Q: Which surface of the target does this nanobody cover?

A: The target is OsmE, an osmotically inducible lipoprotein from Pseudomonadota. The nanobody covers a helix near its N-terminus and a neighboring patch of strand, helix and loop from its C-terminal part, where hydrophobic side chains lie among charged and polar ones. Every structure and outcome here is a computed prediction, not a laboratory measurement.

Q: Here is the target sequence: MFKGLGRSVVVASLVLTGCDTFSLLRDQQIADTFRVGADKRSVSRDFGMPNATLPTLNGQGVCHDYNHRLPNGAVTPFYVGFRNSDGKVVAFGPTTCREAQANGNLNSDEPIKQRF

And here is the starting nanobody: QVQLVESGGGLVQAGGSLRLSCAASGRTFNIAAMGWYRQAPGKQRELVAAIASDGSTDYGDFVKGRFTISRGNAKNTVYLQMNSLSVEDTAVYYCAALEASRIGGKPNYRNIRLYWGQGTQVTVSS

Computed backbone of the complex, before any changes:
Amino acid sequence: MFKGLGRSVVVASLVLTGCDTFSLLRDQQIADTFRVGADKRSVSRDFGMPNATLPTLNGQGVCHDYNHRLPNGAVTPFYVGFRNSDGKVVAFGPTTCREAQANGNLNSDEPIKQRF
Amino acid sequence: QVQLVESGGGLVQAGGSLRLSCAASGRTFNIAAMGWYRQAPGKQRELVAAIASDGSTDYGDFVKGRFTISRGNAKNTVYLQMNSLSVEDTAVYYCAALEASRIGGKPNYRNIRLYWGQGTQVTVSS
């Protein structure tokens, strides 16, 4: 069952700092996963099972929530948005699906075109 | 949207120098960090250098003081001065930017976007 739930989520959401910025930029897992052509299979291979999902793109997409450990040891929420038609990644970043949607980051169905 | 354009790559002899430039355009007032990565064939992409908006820097271990990242007077441009180049420095060099919105004049790291440029080839001949 979900015991001890509140401790890690609050810390991860509120403490991504400038020091964590360089750790994000050094993150080899993020760099390797989010290449042109990334999809649900490659994300699942590298990030495993999501801890939550959110429908996006008026039902034509889905966002997966992950908890991701950065190279400096900090844990950050990390979202990945997919379009449903072919499972391609259309967005990703170091926050939750709900925050990403509120910020307008999940409104495009265009796949990643630039290498990360 | 932020777009990144690299320039300054090319062919150089070992022991030589190159200066790479990266200009960001579009919605650039929220860039919290910029940097350079490289990838040689068959190798993983690796950090070369990064500079945050507060002026702090980070370098890959292989740099060993040979490269210097700096911001231009326009805060949406970064430079990478590469000295004492060797054949092992041959790679495609990518500019990167981290955009974060602001709350109260500080970066909001809960609203971050990452961008990459198209890359510029650096080739070091022996």

Numbering runs sequentially along each chain, without an antibody scheme, and each variant is compared with the template, the best design so far. What does L114T in CDR3 do?

A: The variant ranks worse. The binder's L114 rests against the target's F92, whereas the threonine variant has no reliably placed binding mode. A shorter, more polar side chain probably covers an aromatic ring less well, and leucine stays.

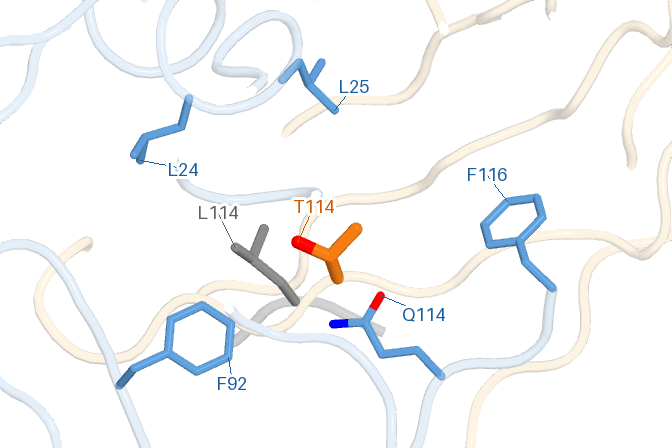
L114T is shown near the target's L24, L25, F92 and F116, with the old side chain gray, the new one orange and target residues blue. Here and below, any dashes link polar atoms that lie close in one sampled model; the description keeps to bonds found in a majority of the models.

Q: What about S53N in CDR2?

A: It ranks about the same, so the template is unchanged. Neither serine nor asparagine keeps a steady contact with the target, which may be why exchanging these small polar residues matters so little.

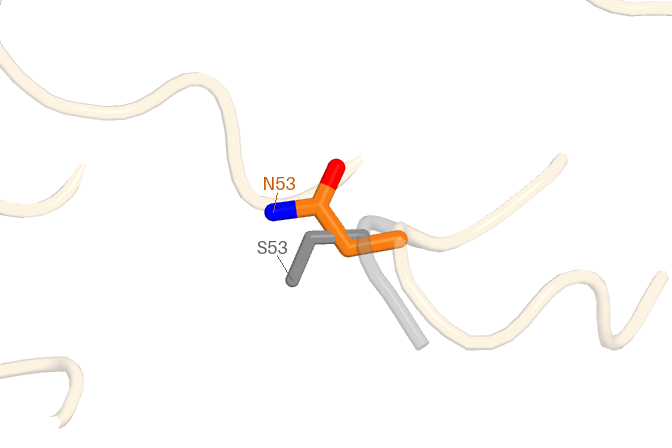
S53N is shown with no target residue near enough to draw.

Q: How does R110Q in CDR3 fare?

A: It scores level with the template and is not kept. The binder's R110 lies against the target's E99 and forms a salt bridge with it, while glutamine touches the target's T95 instead. Either the charge pair contributes little or the new contact makes up for it.

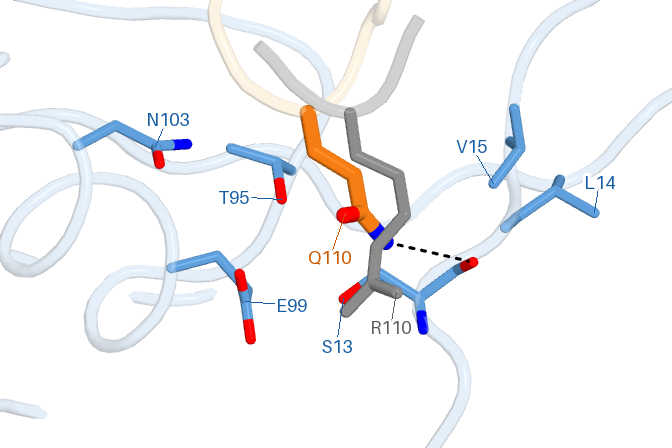
R110Q is shown with the target's V15, T95, E99 and N103.

Q: And D58E in CDR2?

A: Predicted affinity is higher, and this variant becomes the template. Both acids lean on the target's F22 and form a salt bridge with its R26, but glutamate is one carbon longer. Elsewhere, the binder's L98 gains contact with the target's L24, and the binder's W116 with the target's I30 and F92. The binder's Q44 leaves the target's Q28, and a backbone hydrogen bond between binder Y59 and target R26 disappears. The extra reach may preserve the salt bridge while letting hydrophobic surfaces settle together.

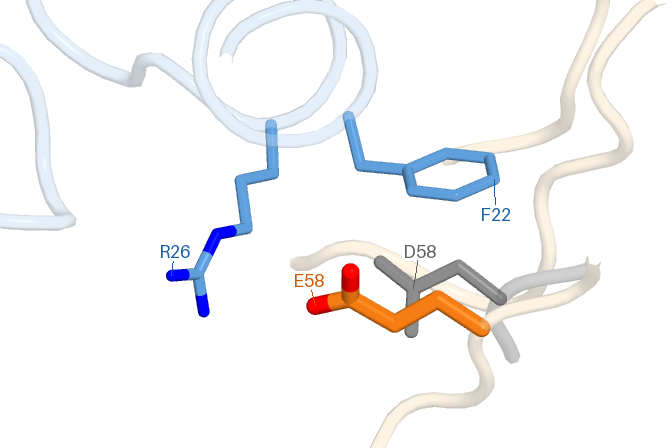
D58E is shown beside the target's F22 and R26.

Q: With E58 in place, what happens with N108S in CDR3?

A: Computed binding goes down sharply. The binder's N108 has no steady partner on the target, yet the serine variant cannot be placed with confidence, so the contacts do not explain the loss. Asparagine might help shape the loop, and it stays.

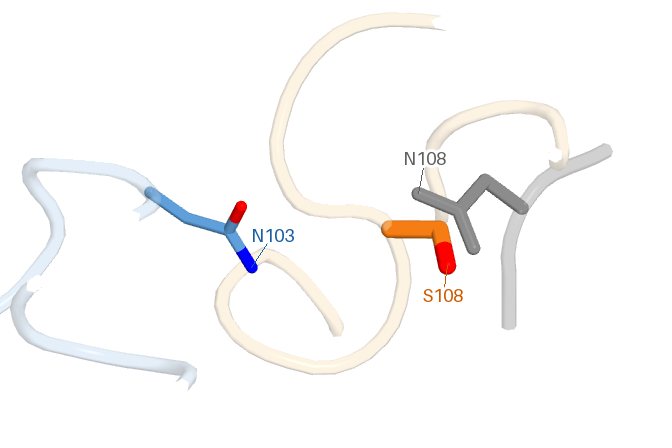
N108S is shown near the target's N103, with the variant laid onto the template's pose.

Q: What does A52M in CDR2 give?

A: It scores below the template and is dropped. Methionine touches the target's F22 just as alanine does, but the binder's R45 and Y94 lose the target's F116, and the binder's L98 loses the target's L24. The larger side chain may nudge the nanobody away from those contacts.

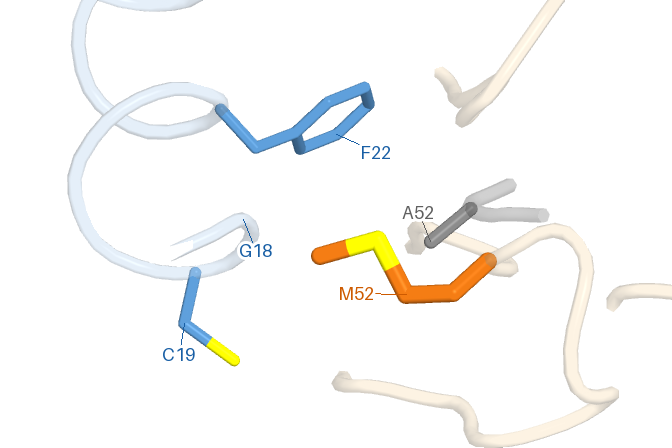
A52M is shown with the target's G18, C19 and F22.

Q: How about S56Y, in the same loop?

A: That ranks far lower, so serine remains. The binder's S56 only grazes the target's F22, and with tyrosine no dependable arrangement of the complex emerges. Two aromatic rings can stack well, but there may be too little room here.

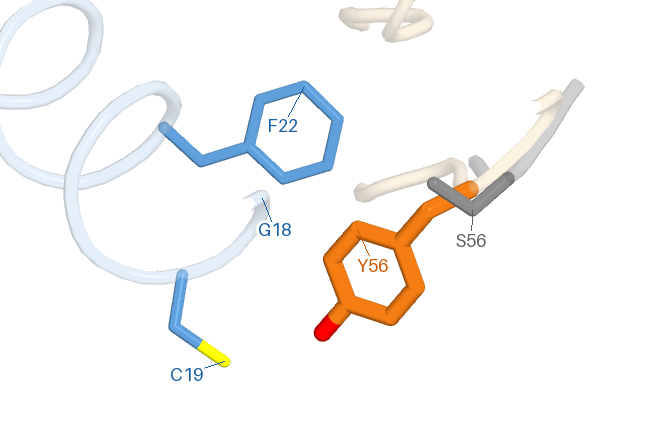
S56Y is shown near the target's G18, C19 and F22.

Q: What comes of I112L in CDR3?

A: Predicted affinity is much lower, and the swap is not kept. The binder's I112 sits against the target's P94, while the leucine variant's placement is uncertain. The two side chains match in size and are both hydrophobic, so shape is the likely issue: isoleucine branches closer to the backbone, which affects both packing and loop conformation.

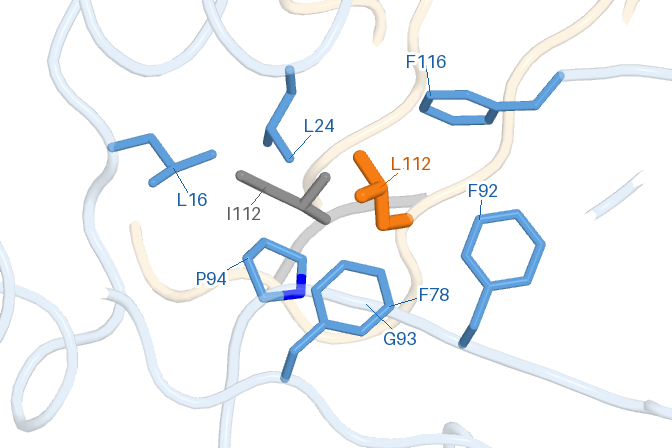
I112L is shown among the target's L24, F92, G93, P94 and F116.

Q: And S56W, back in CDR2?

A: It scores far below the template. Serine's glancing contact with the target's F22 gives way to a complex too uncertain to interpret. Both tyrosine and tryptophan fare badly, suggesting that this position cannot accommodate a bulky ring.

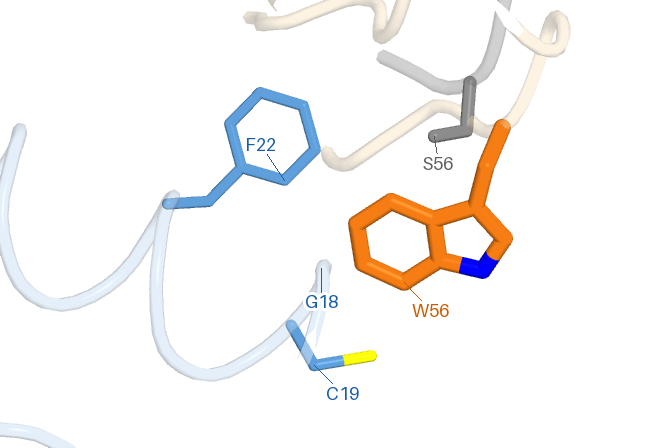
S56W is shown alongside the target's G18, C19 and F22.

Q: What is the effect of Y109W in CDR3?

A: The variant ranks much worse, and tyrosine stays. The binder's Y109 lies along the target's L16, T17 and G18, but the tryptophan variant finds no convincing fit. Its larger ring system may not suit that stretch, or the lost hydroxyl may matter.

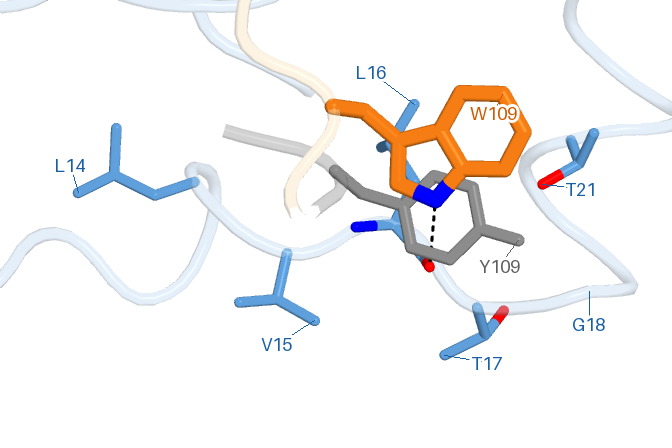
Y109W is shown with the target's L16, T17, G18 and T21.

Q: How does N111L in CDR3 compare?

A: Computed binding goes down steeply, leaving the template as it is. The binder's N111 touches the target's N103 and hydrogen bonds to its N105. Leucine's side chain cannot make such a bond, a plausible reason why this variant has no well-defined position on the target.

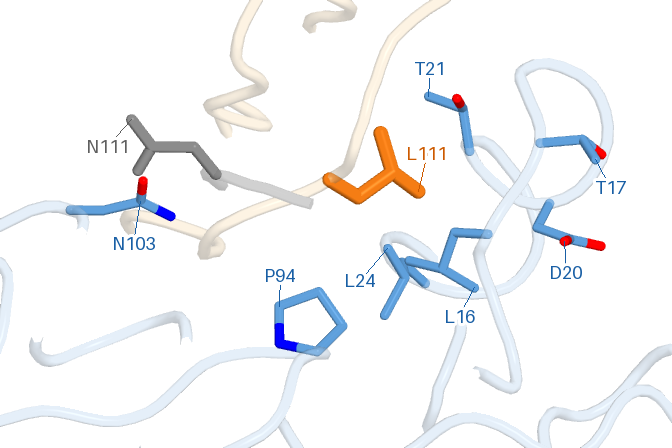
N111L is shown near the target's T21, L24, P94 and N103, with the variant laid onto the template's pose.

Q: What about I112A next door?

A: It ranks far lower and is set aside. Alanine removes most of the side chain that meets the target's P94, and the modelled complex becomes unreliable. Together with the leucine variant, this suggests the position needs both isoleucine's bulk and its branching.

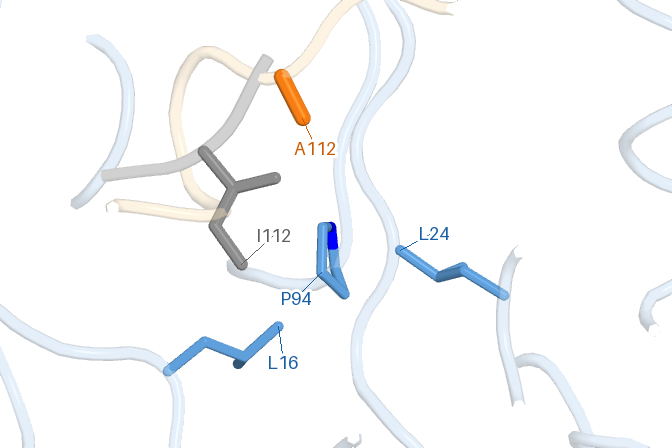
I112A is shown with the target's L16, L24 and P94.

Q: What does R110I in CDR3 do?

A: Predicted affinity is much higher, and I110 joins E58 in the template. Before the swap, the binder's R110 touches the target's V15, pairs with its E99 and makes a backbone hydrogen bond with its N103. Isoleucine instead nestles among the target's T95, E99, A100, N103 and N105, and makes a backbone hydrogen bond with its Y79.

The nanobody also shifts. Its L98 gains the target's F116 and its Y109 gains the target's L24. The binder's R45 and Y94 stop packing against target F116, and R45 also leaves target A31 and comes near the like-charged target R115. Since glutamine removes the charge without benefit, the gain probably reflects a compact hydrophobic side chain fitting against the carbon-rich parts of these mostly polar residues, along with the altered pose.

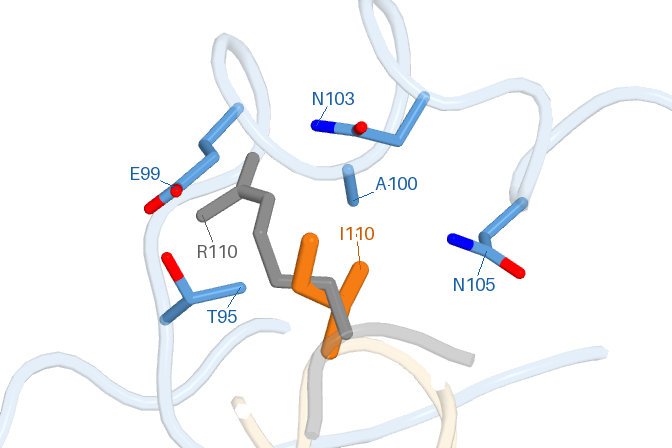
R110I is shown among the target's T95, E99, A100, N103 and N105, with the earlier binder laid onto the variant's pose.

Q: How does A33Y in CDR1 fare?

A: It ranks lower, so alanine stays. The binder's A33 only brushes the target's T21 and L25, while tyrosine presses against both and against target F22. The binder's R45 also gains a backbone hydrogen bond with the target's Q28. However, the binder's A52 and S56 lose target F22, and its Y109 loses a hydrogen bond to target T21. The ring seems to displace contacts worth more than those it adds.

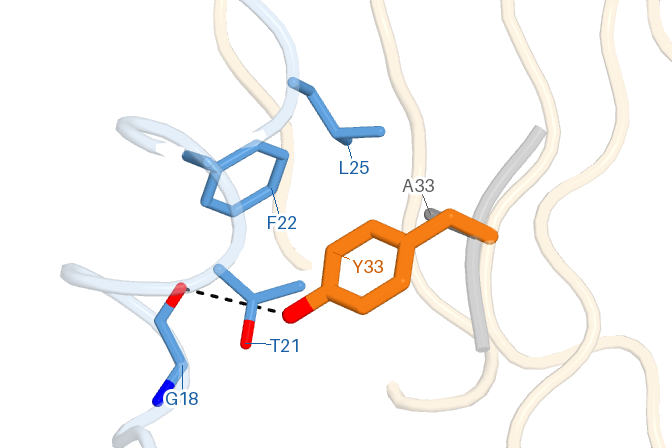
A33Y is shown with the target's G18, T21, F22 and L25.

Q: And L114D in CDR3?

A: It scores far below the template. The binder's L114 now rests on the target's F116, and with aspartate no trustworthy pose appears. Burying a charge against an aromatic ring is likely to be costly. The threonine variant also points to a hydrophobic preference here, although it comes from an earlier template.

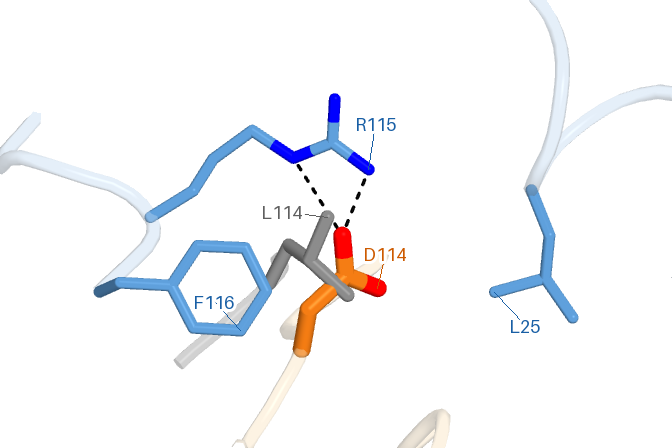
L114D is shown near the target's L25, R115 and F116.

Q: Which design comes out best overall?

A: The one carrying D58E and R110I. It ranks far better than the start, and its predicted interface is moderately confident. Its sequence is: QVQLVESGGGLVQAGGSLRLSCAASGRTFNIAAMGWYRQAPGKQRELVAAIASDGSTEYGDFVKGRFTISRGNAKNTVYLQMNSLSVEDTAVYYCAALEASRIGGKPNYINIRLYWGQGTQVTVSS

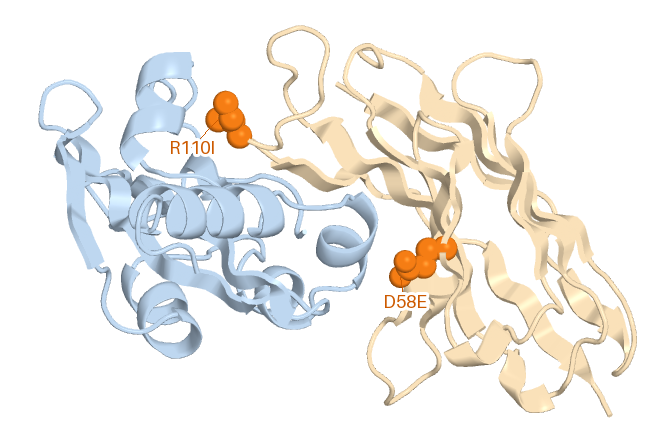
The whole final complex is shown with the target pale blue, the binder pale orange and the binder's E58 and I110 side chains as orange spheres.

Q: So what does this target want from a binder?

A: On the target's N-terminal helix, the predictions favor small binder residues, A50, A52 and S56, around target F22, and the longer acid, E58, against target R26. The binder's framework helps, with Y37 on target L25 and L47 on target R26.

In CDR3, they favor branched hydrophobic side chains: I110 between target T95 and N103, I112 across target F92 to P94, and L98 and L114 on target F116, joined there by the framework's W116. They also favor keeping the binder's N108, Y109 and N111.

The swaps to avoid, by these predictions, add bulk at binder positions 33, 52 or 56, put a polar or charged residue at 114, or replace the amide at 111 with a hydrocarbon. Even similar side chains at 109 and 112 lower predicted affinity sharply, so shape appears to matter as much as chemical class.